Student: The target is sporulation initiation phosphotransferase F from Flavobacteriaceae: MTINTICIIDDDPIFVFGSKILLRNNSFASDYLICQNGKEALDVITPLIESEESLPEVIFLDLNMPIMDGWEFLDEFGKLSEENNIRIYILSSSVDSRDIERAKNYGMVNGFIAKPLTDAKIKELAQEIEG

The starting antibody Fv, numbered sequentially along each chain, is: VH: EVQLEESGPELVKPGASVKISCKASGYSFTYSWINWLRQKPGQGLEWIGWVANSLKYYNEKFKDKATLTADTSSSIVYMHLSSLTSDDNAVYFCTRERSMDYLDYWGEGTLLTVSS VL: DILMTQTPLSLPVSLGDQASISCRSSQSLQPDILSNYIEWYLQKPGQSPTLLIYKASNRYSGVPDRFSGSGSGTDFTLKISRVEAEDLGVYYCFQSLSLPYTFGAGTKLEVK

Modelled complex:
């Protein structure tokens, strides 16, 4: 495993728990940062960037969340100074061509994944990241 | 060294509420899940729920009794128990879930006594 | 909910005896061939529980090698090869595969 830490940004605790089990079963990462909305995620990640401490290498980002949704997170995250290789994958409960097209406007987004995560998708992502 | 420090024993009257704290130290709180459990006198362990930063999940049995919150900046998790009765007499534990699989560090427990 | 059934509920032993505790789950705790989401904890009198075994058979750091866990799927066993005084207390099995997390009822290990 080349991925040490990931972040899951999602307000659904059932989905987060299921994804945790599935990712862990595939040895995808060693540590998991959980945030329930974009605001919490920014509040947690911004200090990690500034202190050069353990940053998540992959972010799984839900679009529909209270307080700060996934799009608002991407807007704010894009304003941060970046010299790291954080990969962002958008998770969506439905395949909406408008959302897919909108996602293409965000250079930091590495992919768009339909929920739920699957064993096959996780293995595909691991291969893509390792190269 | 990893430590979970729970607030001290509580003696309260029926109908009251109580807020129990669990302060974590010796590790990065950002990456941990904190679980809460109950143990009634002479009985086994029951899982109440977990909190990961602000995300929470409750055992259905406790959803109307317990409310979990976290102050990530101070590394403290709180459990609020409402509408207390003698059925709530127990020791309440907080415990850290290590890397998604096991409960490796435990608080000393908070004894709650609801007396008439 | 996954039910965790421990047997026996009380286990009197002489010090130096072997002890064996069984835990059966109402559903498989093995989502794949590699992992069983079951743990064993010991609670000594007046103390908090402490982790002994995770993933069915792995001893947690500092746990003596007289403790061993085995089993898969729905049937699991904790063995103590030579019971010592510090091993007395209540043993719990615990599953972390499905919410809500659930414990067995406990097995009290005590001197005859």

Tutor: Every structure and effect here comes from a computed prediction of the interface rather than from measurement.

Student: The first candidate combines VH Y31L and M100Q. VH Tyr31 touches target Thr5 and Leu33 and hydrogen-bonds to the target's Ser54 backbone, while VH Met100 rests on target Arg24. Is it predicted to outperform the starting design?

Tutor: Yes, and it becomes the running best. VH Leu31 meets target Asp31 and Leu33, the VH Gln100 backbone hydrogen-bonds to target Arg24, and VH Asn53 reaches target Glu40. Either substitution could be improving the fit.

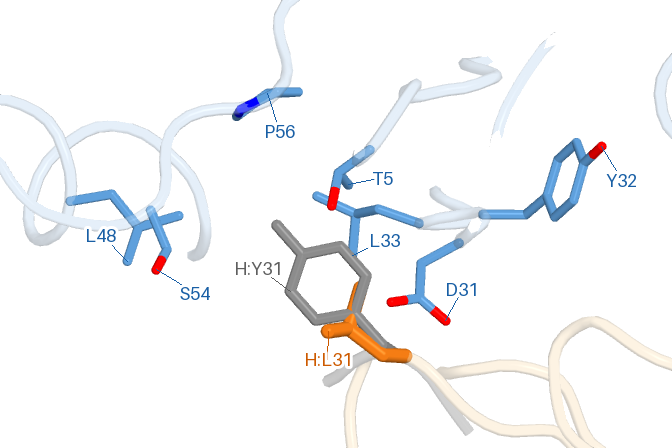
VH Y31L near target Thr5, Asp31 and Leu33, with the old side chain gray, the new one orange and target residues blue. Each close-up shows one of several predicted models, with close polar atoms joined by dashes; the text follows the consensus of the predictions, so the two can differ.

Student: In CDR-H2, VH Leu55 contacts target Asp11, Pro13, Val16, Ile34 and Gln36, and VH Tyr57 covers target Pro13 and Ile14. Do VH L55N and Y57F weaken or strengthen the modelled association?

Tutor: They weaken it greatly, leaving no reliable placement for the antibody. Polar asparagine may suit this largely hydrophobic patch poorly, though the lost tyrosine hydroxyl could also matter.

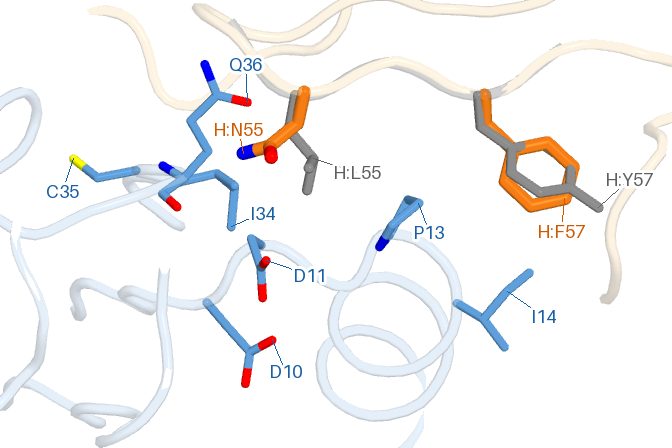
VH L55N and Y57F laid onto the earlier pose, near target Pro13, Ile14 and Ile34.

Student: VH Ser99 hydrogen-bonds with target Arg24 and Ser30. VL Tyr37 touches target Ile21 and hydrogen-bonds to Arg24 and Asn25, while VL Leu97 grazes target Phe17 and Ile21. Would VH S99D with VL Y37W and L97M be worth keeping?

Tutor: No, predicted binding declines. VH Asp99 touches target Ser30 without the hydrogen bonds, VL Trp37 keeps the bond to target Asn25 but leaves Ile21, and VL Met97 stays marginal. Placing an acid near target Asp31 may add to these losses.

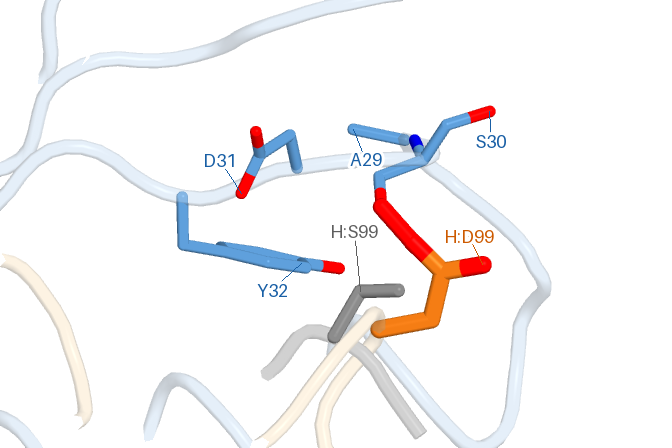
VH S99D beside target Ser30 and Asp31.

Student: Does VL Y37F alone, removing the hydroxyl near target Arg24 and Asn25, outperform the running best?

Tutor: No, it is predicted to underperform. The ring still meets target Ile21, but its hydrogen bonds disappear. VL Ser35 gains one to target Asn25, apparently too little compensation in this setting.

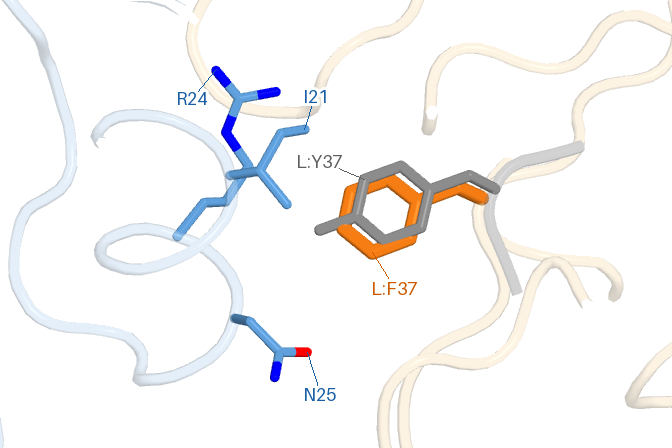
VL Y37F beside target Ile21, Arg24 and Asn25.

Student: In CDR-L3, VL Leu99 and Tyr101 both lie against target Phe17. Do VL L99K and Y101R weaken or strengthen the association?

Tutor: They weaken it sharply in the prediction, and no dependable complex emerges. Charged side chains are probably too costly to bury around that nonpolar ring.

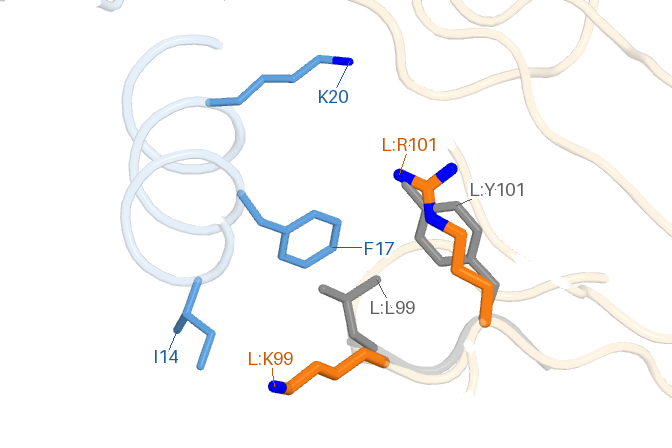
VL L99K and Y101R near target Ile14, Phe17 and Lys20.

Student: VH Arg98 in CDR-H3 forms a salt bridge with target Asp31. Would VH R98S be worth adopting?

Tutor: Yes, predicted binding improves, making this the running best. VH Ser98 has no stable target contact, so the contacts don't explain the gain. Perhaps a smaller residue lets the loop settle better.

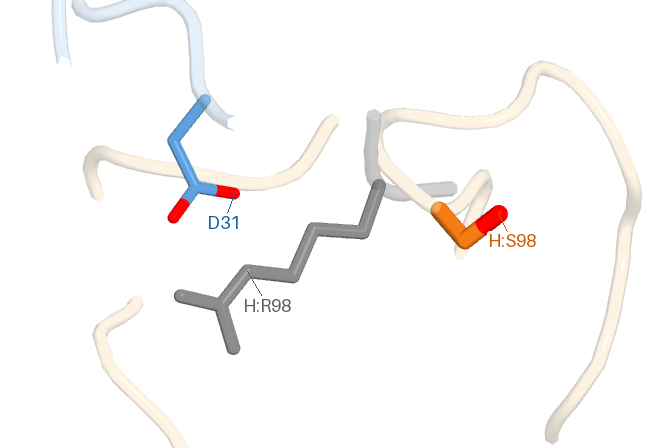
VH R98S beside target Asp31.

Student: Does VH Y57I, replacing the ring over target Pro13 and Ile14, outperform the running best?

Tutor: No, it is predicted to do far worse, and its position on the target becomes uncertain. Isoleucine is hydrophobic too, so tyrosine's reach or flat shape, or possibly its hydroxyl, seems to matter.

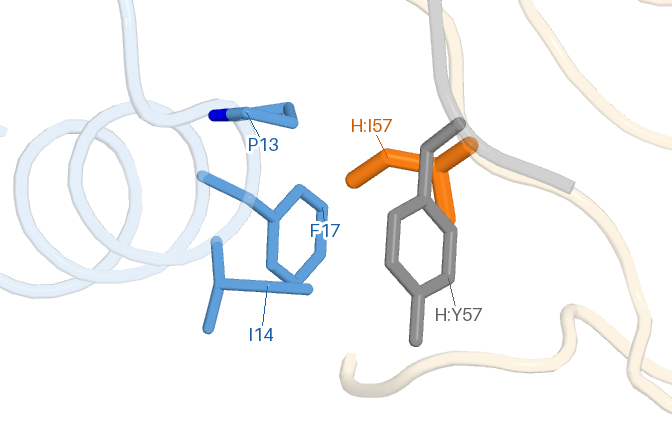
VH Y57I near target Pro13, Ile14 and Phe17.

Student: VH Ser99 now hydrogen-bonds to target Ser30 and Asp31, VH Tyr102 has no lasting contact, and VL Tyr37 meets target Ile21 and Asn25. Do VH S99L and Y102G with VL Y37F weaken or strengthen the association?

Tutor: They strengthen the modelled association, and all three enter the running best. VH Leu99 nestles among target Leu23, Arg24, Ala29, Asp31 and Tyr32. VH Gly102 brushes target Arg24, and VL Phe37 contacts target Ile21, Arg24 and Asn25. In CDR-H1, VH Leu31 loses its contacts while VH Phe29 engages target Thr5, Leu33 and Val44.

Burying the new leucine plausibly helps, but the effects aren't separated. VL Y37F is unfavorable alone in the earlier setting, so it may simply be carried along.

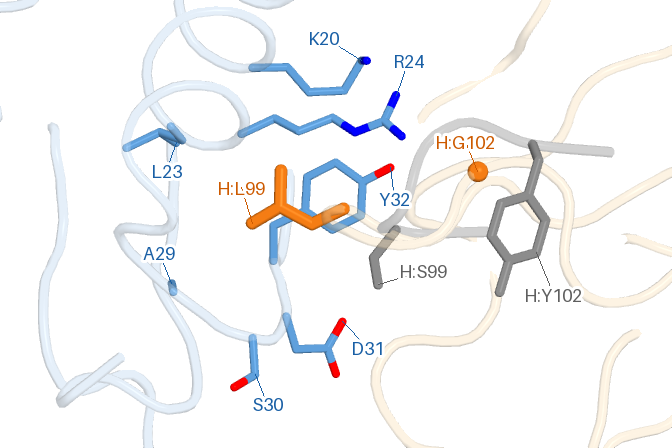
VH S99L and Y102G near target Leu23, Arg24 and Tyr32.

Student: VH Phe29 sits against target Thr5, Leu33, Val44 and Leu48. VH Glu97 pairs with target Lys20, and its backbone bonds to target Tyr32. Would VH F29L and E97Y be worth keeping?

Tutor: No, predicted binding falls steeply, with no trustworthy arrangement of the complex. Shrinking the hydrophobic anchor, removing the salt bridge, or both could be responsible.

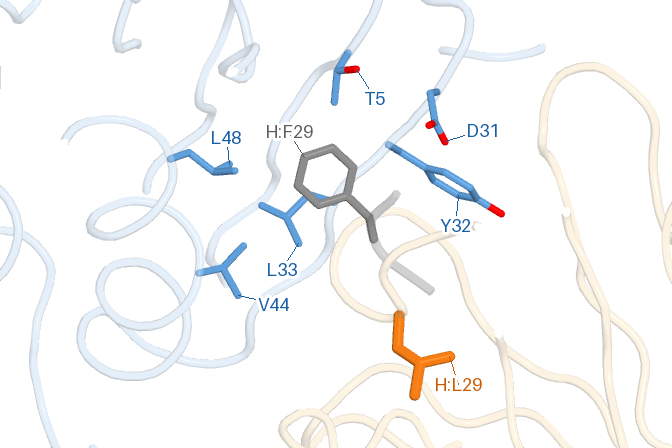
VH F29L laid onto the earlier pose, near target Thr5, Leu33, Val44 and Leu48.

Student: VH Gln100 hydrogen-bonds with target Arg24 and the Ala29 backbone. Does VH Q100T outperform the running best?

Tutor: No, they are predicted to perform alike, so glutamine stays. VH Thr100 touches target Ser30 instead, and VL Leu97 leaves target Ile21. The glutamine's hydrogen bonds appear dispensable.

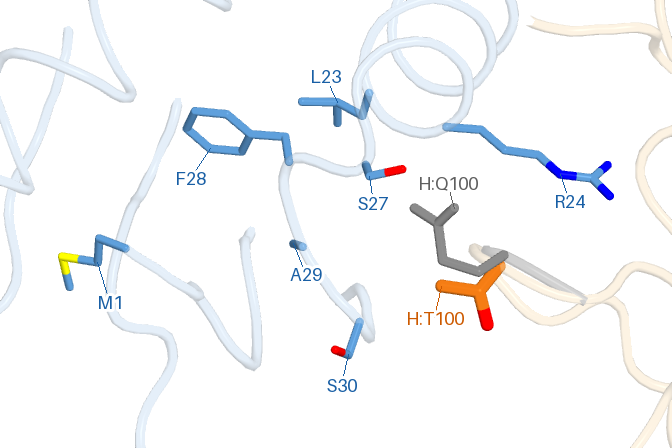
VH Q100T near target Arg24, Ala29 and Ser30.

Student: VH Leu99 fills the site around target Leu23 and Tyr32, and VL Asp32 lies near the similarly charged target Asp119. Do VH L99S and VL D32E weaken or strengthen the association?

Tutor: They are predicted to weaken it. VH Ser99 bonds to the target's Ser30 backbone and touches Tyr32, but covers less of the site. VL Glu32 presses against target Asp119. Lost packing and charge repulsion may both contribute.

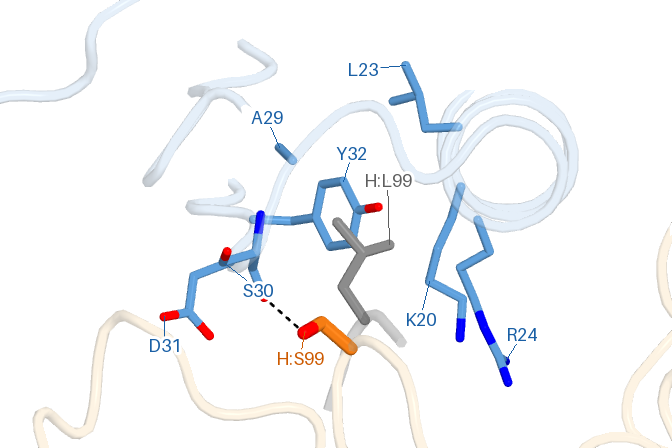
VH L99S near target Leu23, Ser30 and Tyr32.

Student: VH Ala52 touches target Ile34, VH Asp101 skims target Arg24, and VL Tyr101 leans on target Phe17. Would VH A52H and D101N with VL Y101I be worth adopting?

Tutor: No, computed binding declines greatly. VH His52 contacts target Leu33 and Ile34, but VH Ser32 loses its hydrogen bond to that Ile34 backbone. VH Asn101 remains peripheral, and VL Ile101 loses target Phe17. Crowding by histidine and the missing aromatic contact are both plausible causes.

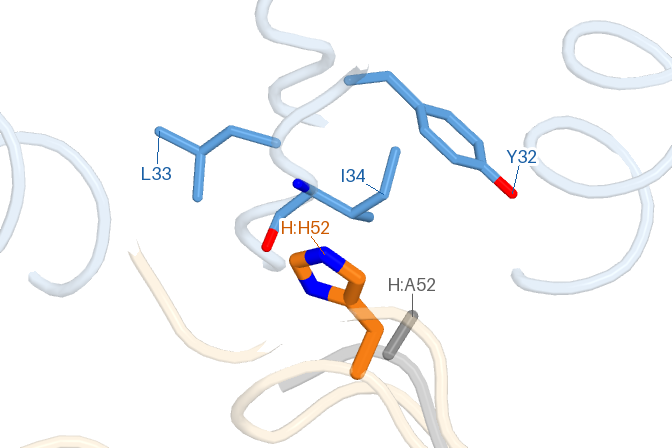
VH A52H beside target Tyr32, Leu33 and Ile34.

Student: VH Ser32 lies along target Leu33 and Ile34, making that backbone bond, and VL Leu99 touches target Phe17. Does VH S32A with VL L99Y outperform the running best?

Tutor: No, it underperforms in the prediction. VL Tyr99 retains target Phe17, but VH Ala32 touches only target Tyr32, and VH Phe29 loses target Val44. Losing serine's bond to the strand may loosen the surrounding fit.

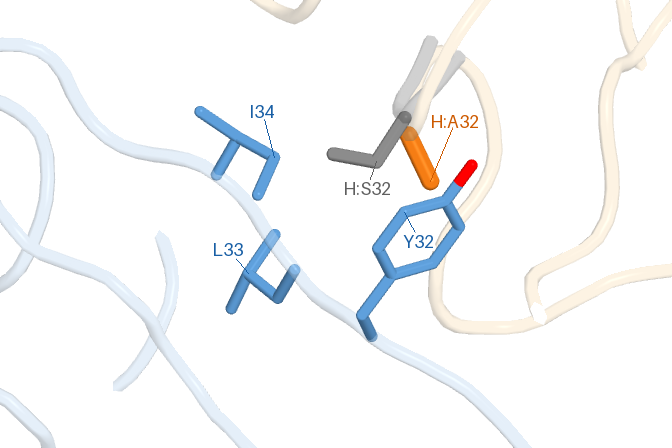
VH S32A beside target Tyr32, Leu33 and Ile34.

Student: VH Gly102 hardly reaches target Arg24, while VL Tyr101 meets target Phe17. Do VH G102F and VL Y101L weaken or strengthen the association?

Tutor: They greatly weaken the modelled association. VL Leu101 still touches target Phe17, and VH Phe102 only grazes target Lys20 and Arg24, while VH Phe29 loses target Thr5, Leu33 and Val44. Added bulk may shift the VH loops, and leucine may be a poor substitute for the aromatic ring.

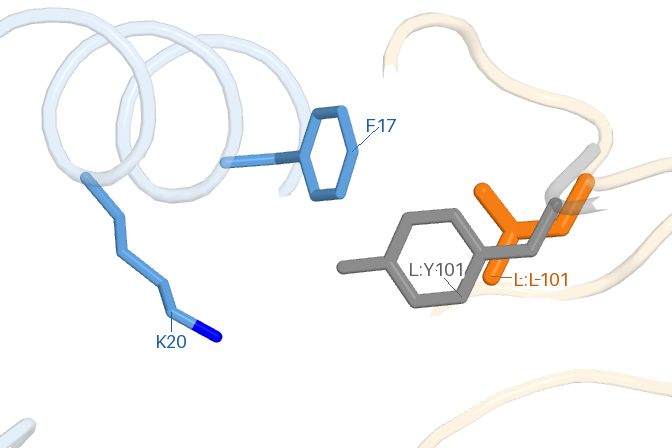
VL Y101L near target Phe17 and Lys20.

Student: VH Leu55 contacts target Asp11, Pro13, Val16 and Gln36. Would VH L55D be worth keeping?

Tutor: No, expected binding drops sharply, and the model finds no convincing placement. Aspartate probably sacrifices hydrophobic packing, as asparagine would, while also repelling target Asp11.

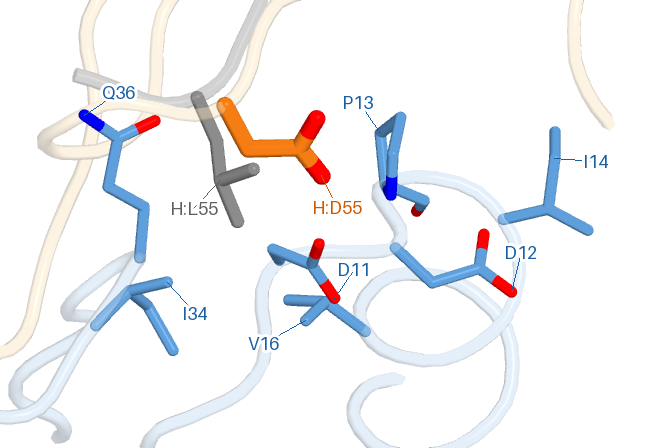
VH L55D laid onto the earlier pose, near target Asp11, Pro13 and Val16.

Student: VH Ser98 brushes target Tyr32, VL Pro31 brushes target Asn25, and VL Ser96 hydrogen-bonds to target Arg24. Does VH S98A with VL P31A and S96G outperform the running best?

Tutor: No, predicted binding is about the same, so none is kept. VL Gly96 loses the bond to target Arg24, the VH Ala98 backbone gains one, and VL Ala31 settles against target Asn25. These changes may offset each other.

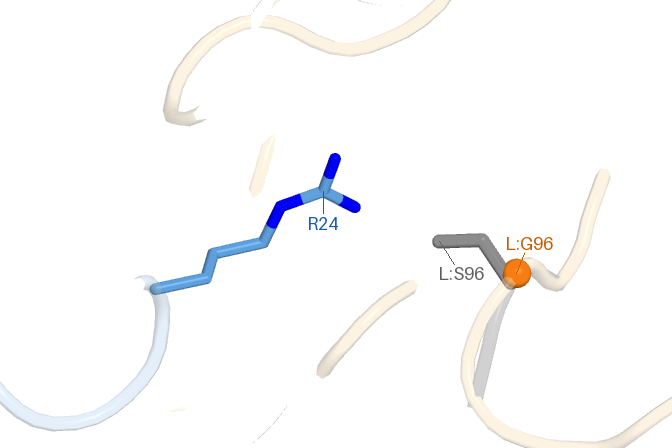
VL S96G beside target Arg24.

Student: Does VH E97R, replacing the salt-bridge partner of target Lys20, weaken or strengthen the association?

Tutor: It is predicted to weaken it severely, leaving the binding mode unresolved. A longer, positive side chain near target Lys20 and Arg24 likely turns attraction into repulsion.

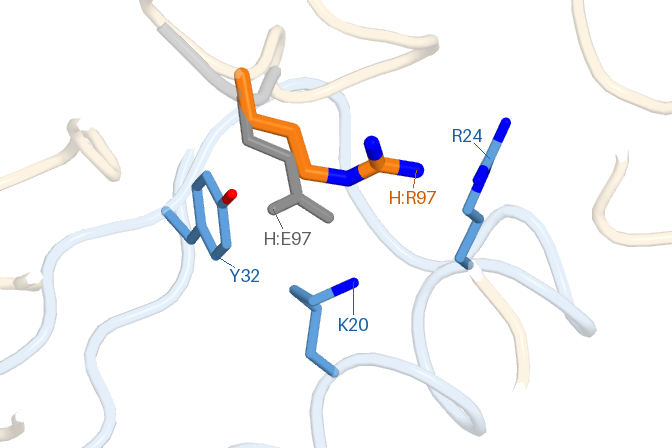
VH E97R laid onto the earlier pose, near target Lys20, Arg24 and Tyr32.

Student: Which design is best overall?

Tutor: The one carrying VH Y31L, R98S, S99L, M100Q and Y102G with VL Y37F. It is predicted to bind far better than the start, with a confidently modelled interface.

Its sequence is: VH: EVQLEESGPELVKPGASVKISCKASGYSFTLSWINWLRQKPGQGLEWIGWVANSLKYYNEKFKDKATLTADTSSSIVYMHLSSLTSDDNAVYFCTRESLQDGLDYWGEGTLLTVSS VL: DILMTQTPLSLPVSLGDQASISCRSSQSLQPDILSNFIEWYLQKPGQSPTLLIYKASNRYSGVPDRFSGSGSGTDFTLKISRVEAEDLGVYYCFQSLSLPYTFGAGTKLEVK

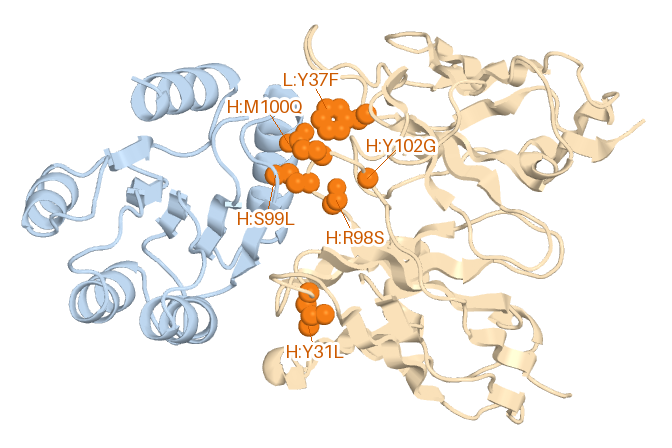
The final complex, with the target pale blue, the binder pale orange and side chains that differ from the start as orange spheres.

Student: What does this target want from a binder?

Tutor: The predictions favor hydrophobic packing supported by well-placed polar groups. VH Leu55 and Tyr57 cover the target's Pro13 region, while VH Trp33, VL Leu99 and VL Tyr101 surround target Phe17. VH Phe29 lies against target Leu33 and Val44, and VH Leu99 fits beside target Leu23 and Tyr32.

Among polar contacts, they favor acidic VH Glu97 opposite target Lys20 and VH Ser32 bonding to the target's Ile34 backbone. Small residues suit VH 98 and perhaps VH 52 and 102, while VH 100 accepts glutamine or threonine.

Single substitutions argue most clearly against an acid at VH 55, isoleucine at VH 57 and a positive charge at VH 97. Combined ones also suggest avoiding charges around target Phe17 and keeping the aromatic ring at VL 101.